The starting design was a 69-residue, three-helix minibinder that lay against a response regulator receiver domain-containing protein from Bacteroides heparinolyticus, mainly through its first helix. Every structure and outcome here came from computation, not from an assay.

Target sequence: MNKNFKVIIVEDVKLELKGTEEIFRHEIPNAEVIGTAMTEQEFWTLMENGVPDLVLLDLGLGGSTTIGVDICRNIIKRYPDVHVLIFTGEILNEKLWVDVLEAGADGIILKTGELLTKTDVQAVMDGKKWSSIILS

Starting sequence: SDEGLSIKERRKLVARDFKEGLKQVRENTDADTKAFLIEDAGLTPNQADKLLAILKEPVAISIAEEAQQ

The predicted pose of the binder on its target:
Amino acid sequence: MNKNFKVIIVEDVKLELKGTEEIFRHEIPNAEVIGTAMTEQEFWTLMENGVPDLVLLDLGLGGSTTIGVDICRNIIKRYPDVHVLIFTGEILNEKLWVDVLEAGADGIILKTGELLTKTDVQAVMDGKKWSSIILS
Amino acid sequence: SDEGLSIKERRKLVARDFKEGLKQVRENTDADTKAFLIEDAGLTPNQADKLLAILKEPVAISIAEEAQQ
């Protein structure tokens, strides 16, 4: 199977992290998961070892959406060509939506029972406006 | 189509259009807001319906913040 892009997954709930890895293995075979992180420190250590094409980022890392938004902003500041896709079970109010989009997130997918799809991830990688940000 | 947009350009346009959508919800009818989302922000009608629902739910922040405790 030819891999088109490299992914790091950031998620602090172990069962969610495993489920997301399974989605990539079975539904998004052109993505290579090169690392997973359960903490901000683990994530930045992974980035030192290899820059991905996509970071799949849970917004509620460490029990606070502030950490997730800050990580997103810092990825884009330091690695402007890296795509950031938010994949989160948090309910986003107006301010949080604005904060995430202004931080530069390339997509927002809510864990509302809809599974992350190849189409959604590919739309982010293709740079398509809105396709992956508005719930599928 | 917005083919050829750089990552930086797309990020700015999405954030800008989302903020304008918030303003539209507060100042205009749902029909006028939906028209903005389709005509100016570039959403499909289905996407516009979904985003309009998101823009009209300001109470969601307090539920999410309470759940994180």

Along helix 1, binder V14, A15 and F18 covered a hydrophobic patch formed by target W97, V98, L101 and W130. Around it, binder R10 and R11 formed salt bridges with target D106, and binder D17, K19 and R26 paired with target K129, E102 and E94, respectively. The backbone of binder A41, in helix 2, hydrogen-bonded to target K129 and W130, while helix 3 ran from target I134 past W97 to I91 and N93.

Variant 1 combined R to Q at position 26, L to E at position 51 and P to L at position 58, and predicted affinity increased. Binder Q26 gave up the salt bridge to target E94, and binder E51 kept target I134 but left W130. Where the helix 3 proline had made no lasting contact, leucine met target L92, N93, E94 and W97. This packing may have outweighed the losses, but the pose also shifted and no substitution was isolated. The variant became the running best.

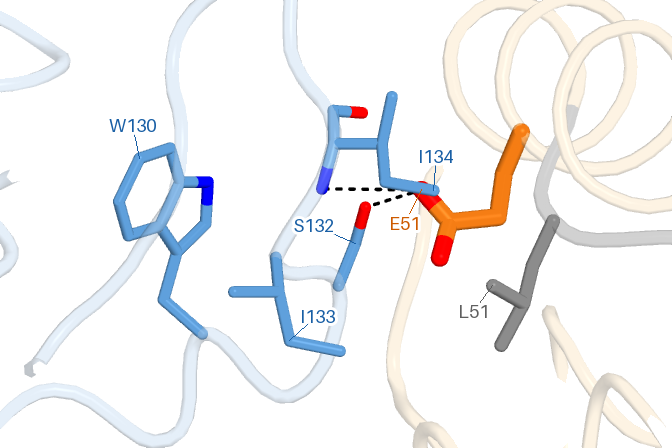
L to E at position 51, with the old side chain in gray, the new one in orange, and target W130, S132, I133 and I134 in blue. Each close-up shows one of several predicted models, with close polar atoms joined by dashes; the text counts only contacts that most of the models share.

Variant 2, with F to Y at position 18 and L to F at positions 22 and 58, gave a large predicted loss and was dropped. Binder F18 had sat among target W97, V98, L101, I133 and I134, and both leucines had touched target E94. The variant could not be placed reliably, so a buried hydroxyl and crowding by the new rings remained only possible causes.

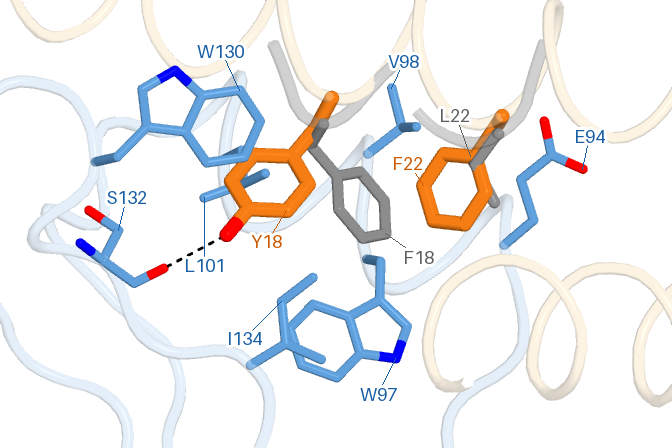
F to Y at position 18 and L to F at position 22, near target E94, W97, V98 and L101.

Variant 3 changed I to K at position 54, and predicted affinity decreased sharply. The isoleucine, in helix 3, had rested against target W97 and I134. No dependable pose emerged for lysine, whose charge may have been poorly accommodated in this particular design.

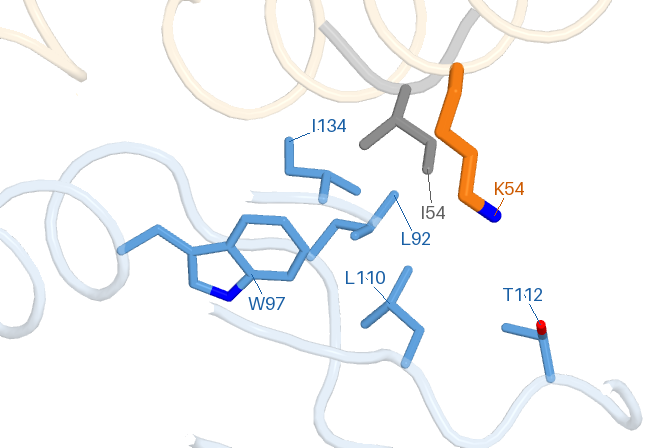
I to K at position 54, laid onto the earlier pose beside target L92, W97, L110 and I134.

In variant 4, D to I at position 17 had a strongly negative predicted effect. In the running best this helix 1 aspartate only grazed target K129, and the variant's placement was uncertain. So light a contact did not explain the size of the loss, although an acid plausibly suited the neighbouring lysine better.

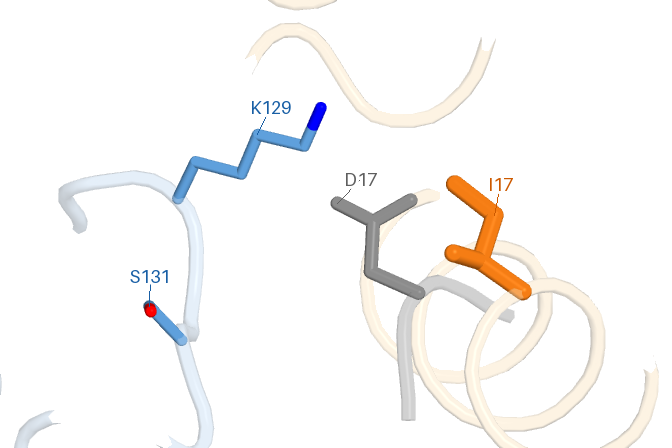
D to I at position 17, with target K129 and S131.

Variant 5, R to I at position 10, was predicted to bind much more weakly. The arginine had formed a salt bridge with target D106, hydrogen-bonded to the backbone of target D106 and K128, and lain against target V124 and G127. No reliable pose was found, but a short, branched hydrocarbon cannot supply such polar bonds.

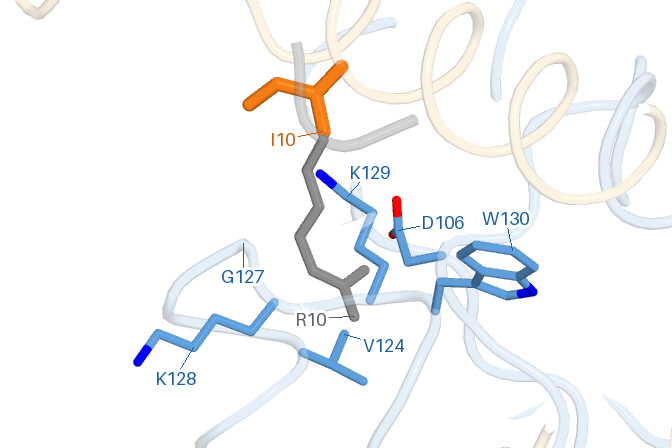
R to I at position 10, with target D106, V124, G127 and K128.

Variant 6 changed Q to R at position 26 and produced a predicted gain. Glutamine had made no stable contact, whereas the restored arginine again paired with target E94, suggesting that this part of helix 1 benefited from a positive charge. Helix 3 also adjusted, with binder K50 reaching target L135 and binder E51 hydrogen-bonding to target S131. The substitution was carried forward.

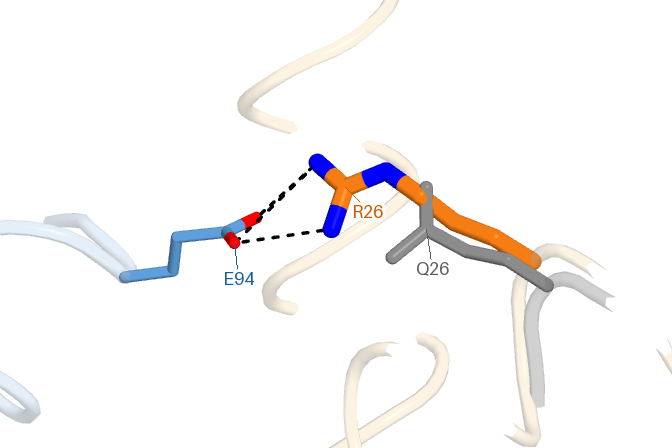
Q to R at position 26, with target E94.

Variant 7 carried L to Q at position 5, L to S at position 58 and V to N at position 59, and predicted affinity fell steeply. Binder L5 had shared a backbone hydrogen bond with target G127, binder L58 had covered target I91, N93, E94 and W97, and binder V59 had brushed target E94. A small, polar serine probably sacrificed packing, but there was no trustworthy pose to confirm it.

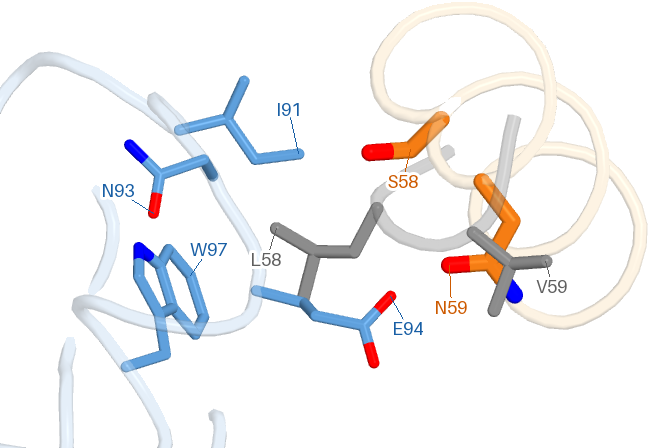
L to S at position 58 and V to N at position 59, laid onto the earlier pose beside target I91, N93, E94 and W97.

Variant 8 brought together R to K at position 10, L to I at position 13 and K to Q at position 19, for a large predicted loss. Binder K10 only skimmed target G127, without arginine's polar bonds, and binder I13 lost a faint contact with target K129. Binder Q19 stayed on target V98 but reduced the salt bridge with target E102 to a hydrogen bond. Charge alone seemed insufficient at position 10, though the three effects could not be separated.

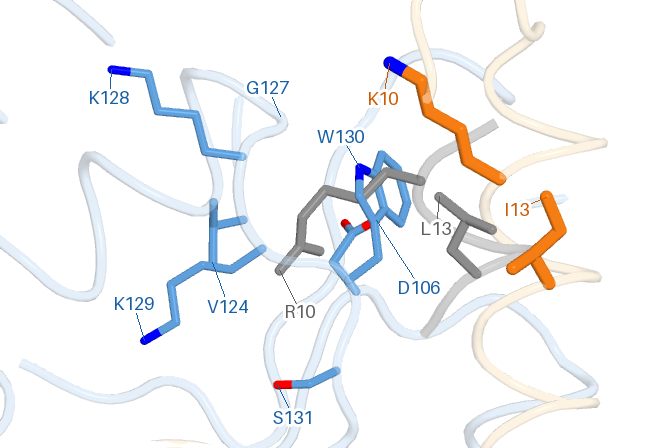
R to K at position 10 and L to I at position 13, near target D106, G127, K128 and K129.

With R to M at position 10, L to E at position 22 and S to Y at position 62, variant 9 was predicted to bind far more weakly. Its pose was unresolved. Binder L22 had lain against target E94 and binder S62 had hydrogen-bonded to it, so charge repulsion or crowding there may have compounded the removal of arginine.

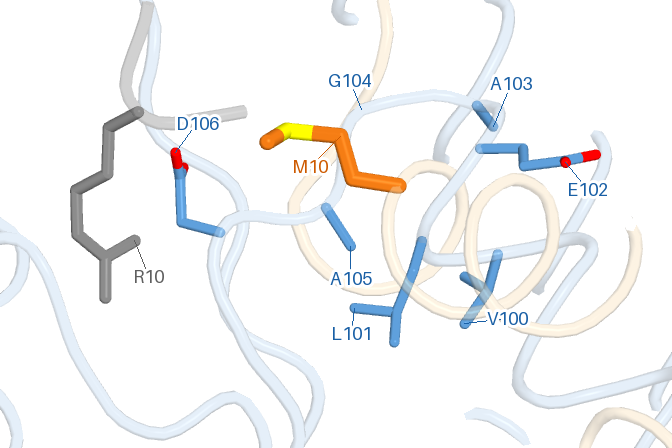
R to M at position 10, laid onto the earlier pose with target V100 through D106.

Variant 10 changed K to R at position 19, L to K at position 22 and I to Y at position 61, and the predicted effect was strongly negative. Binder K19 had engaged target V98 and E102, binder L22 had met target E94, and binder I61 had lightly touched target I91 and L92. The new basic residues looked compatible with these acids, and without a credible pose the loss went unexplained.

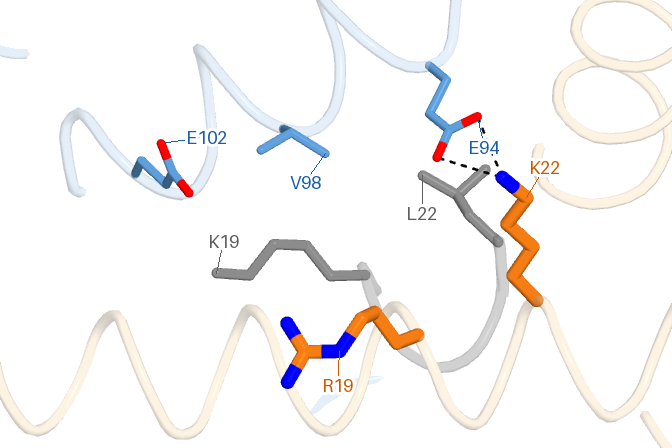
K to R at position 19 and L to K at position 22, with target E94, V98 and E102.

In variant 11, L to K at position 43 greatly decreased predicted affinity. This loop leucine had contacted target S131 in the running best and target W130 at the start. The variant had no well-defined placement; a charge may have been unwelcome so near the hydrophobic patch.

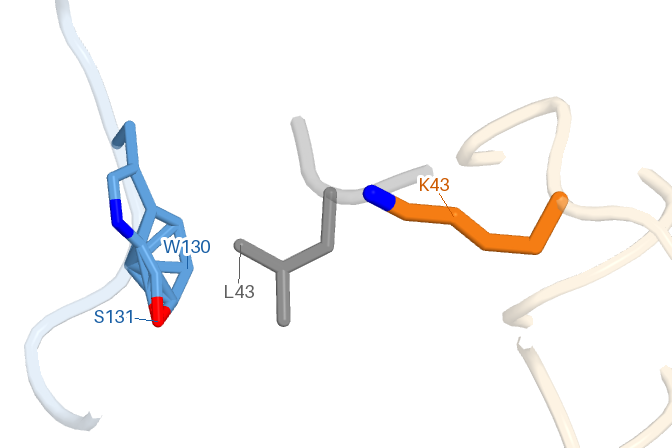
L to K at position 43, laid onto the earlier pose beside target W130 and S131.

Variant 12 made R to M at position 10 alone and gave a predicted loss. Methionine lay along target K128 and K129 but formed neither the salt bridge nor the backbone hydrogen bonds. The loss was milder than with isoleucine, perhaps because a long, flexible chain preserved some packing.

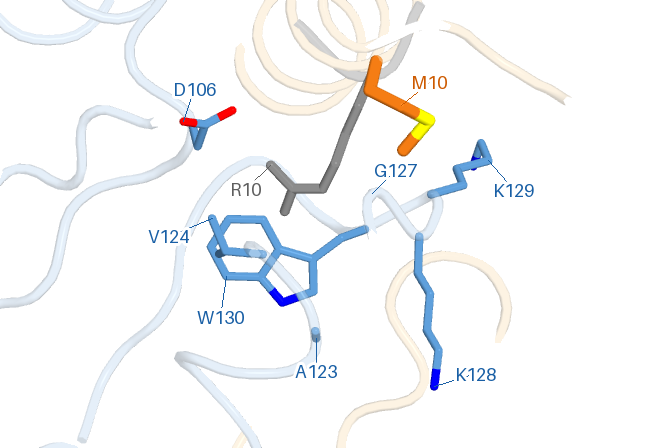
R to M at position 10, with target D106, G127, K128 and K129.

Variant 13 combined L to Y at position 5, F to Y at position 18 and L to M at position 58, and predicted affinity decreased greatly. Binder Y5 lost the backbone bond to target G127. Binder Y18 kept only target W97 and L101, and binder M58 only target N93 and W97. Both variants bearing Y18 had now fared badly, hinting at a preference for phenylalanine, although neither isolated it.

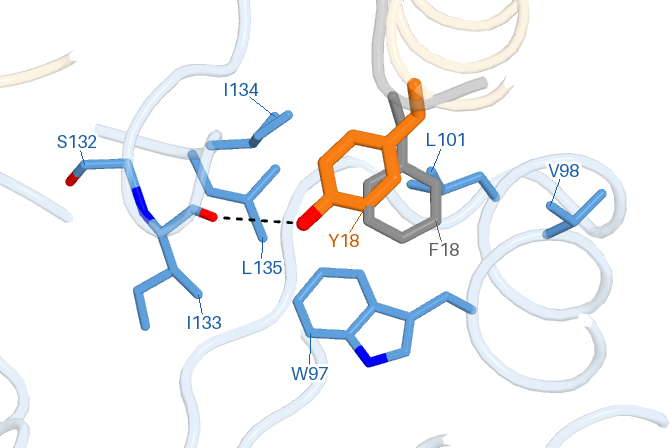
F to Y at position 18, with target W97, V98, L101, S132 and I133.

Variant 14, with I to S at position 7, L to I at position 43 and I to Y at position 54, showed a large predicted loss. Binder I7 had rested on target D81 and H83, whereas serine scarcely reached target P80 and D81. Position 43 moved from target S131 to W130. Binder Y54 hydrogen-bonded to target W97 but lost target I91 and L110. Binder R10 also lost its bonds to the backbone of target D106 and K128, so the cause may have been spread across the interface.

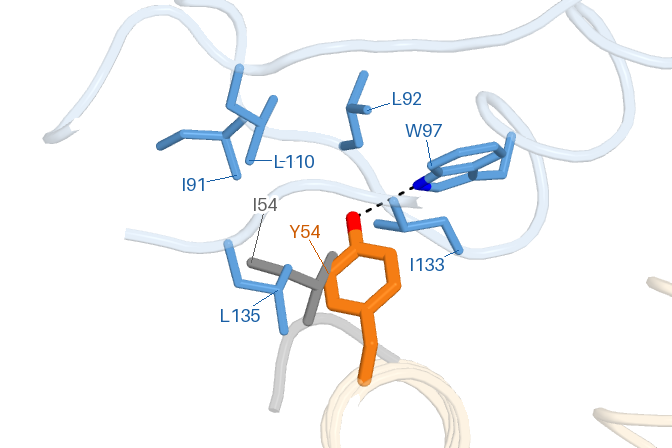
I to Y at position 54, with target I91, W97, L110, I133 and L135.

Variant 15, I to M at position 54, was predicted to bind more weakly. Isoleucine had nestled among target I91, W97, L110, I133 and L135, of which methionine retained W97 and I133. Binder E57 and L58 also came away from target I91, suggesting that hydrophobicity alone did not keep helix 3 seated.

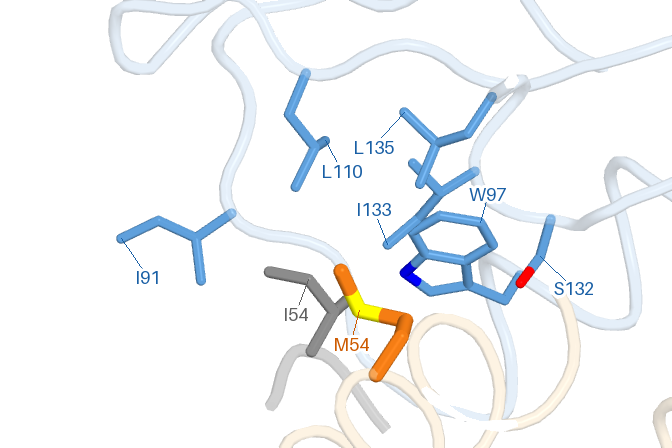
I to M at position 54, with target I91, W97, L110, I133 and L135.

Variant 16 introduced D to Y at positions 2 and 40 and L to Y at position 22, with a strongly negative predicted effect. Binder D2 had grazed target K128, binder L22 had touched target E94, and the backbone of binder D40 had hydrogen-bonded to target K129. The rings may have been too bulky, but the pose was too uncertain to tell.

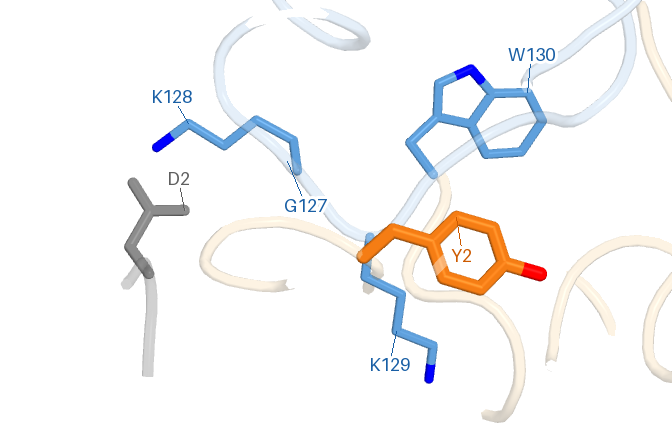
D to Y at position 2, laid onto the earlier pose beside target G127, K128, K129 and W130.

Variant 17 combined E to L at position 51, I to K at position 54 and L to I at position 58, and was predicted to bind more tightly. Position 51 traded hydrogen bonds with target S131 and S132 for packing against target W130. Binder K54 lay against target W97 and S136 and formed a salt bridge with target E114, while binder I58 kept target N93, E94 and W97. Binder R10 lost its salt bridge with target D106 but bonded to the backbone of target G127. Since K54 alone had been harmful in variant 3, its value seemed to depend on context, possibly on leucine replacing glutamate one helical turn away. All three substitutions were kept.

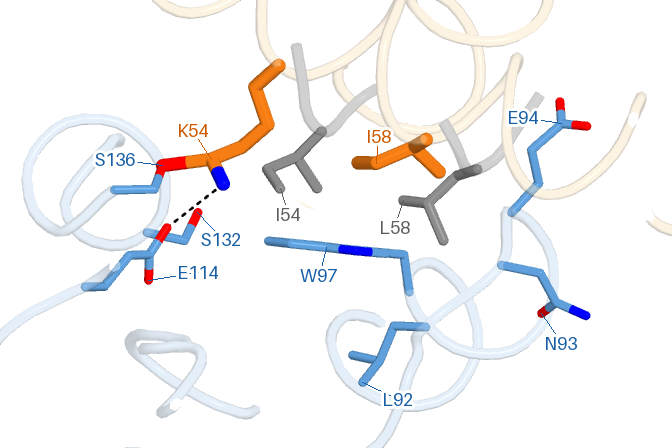
I to K at position 54 and L to I at position 58, near target N93, E94, W97, E114 and S136.

Variant 17 was the best design overall, with a confidently modelled interface and a large predicted gain over the start. Because positions 26 and 51 had reverted, it differed only by I to K at position 54 and P to I at position 58.

Final sequence: SDEGLSIKERRKLVARDFKEGLKQVRENTDADTKAFLIEDAGLTPNQADKLLAKLKEIVAISIAEEAQQ

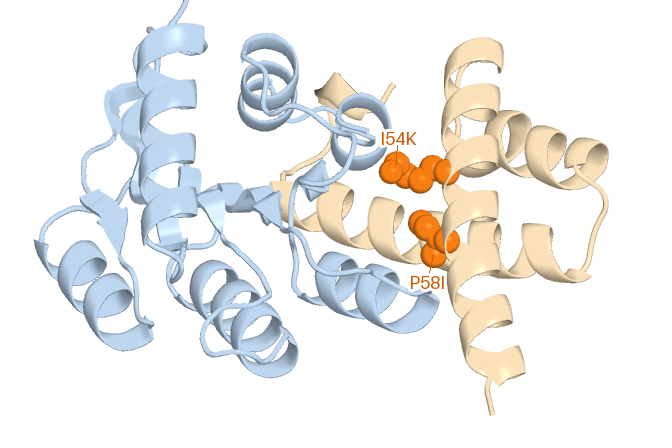
The whole final complex, with the target in pale blue, the binder in pale orange and the side chains that differ from the start as orange spheres.

Taken together, the predictions favored a hydrophobic centre, with binder V14, F18, L43 and L51 covering target W97, L101 and W130, and leucine or isoleucine at binder position 58 beside target N93, E94 and W97. Around this they favored arginine at position 10, able to hydrogen-bond to the target backbone, aspartate at position 17 near target K129, and arginine at position 26 facing target E94. Binder R11 and K19 paired with target D106 and E102, though neither was tested alone. Lysine at position 54, reaching target E114, was favored only in the design that also carried L51 and I58. The clearest things to avoid were hydrophobic replacements at positions 10 and 17, lysine at position 43 and methionine at position 54. Added aromatic bulk and replacements of binder L22 also accompanied predicted losses, but only in combined variants.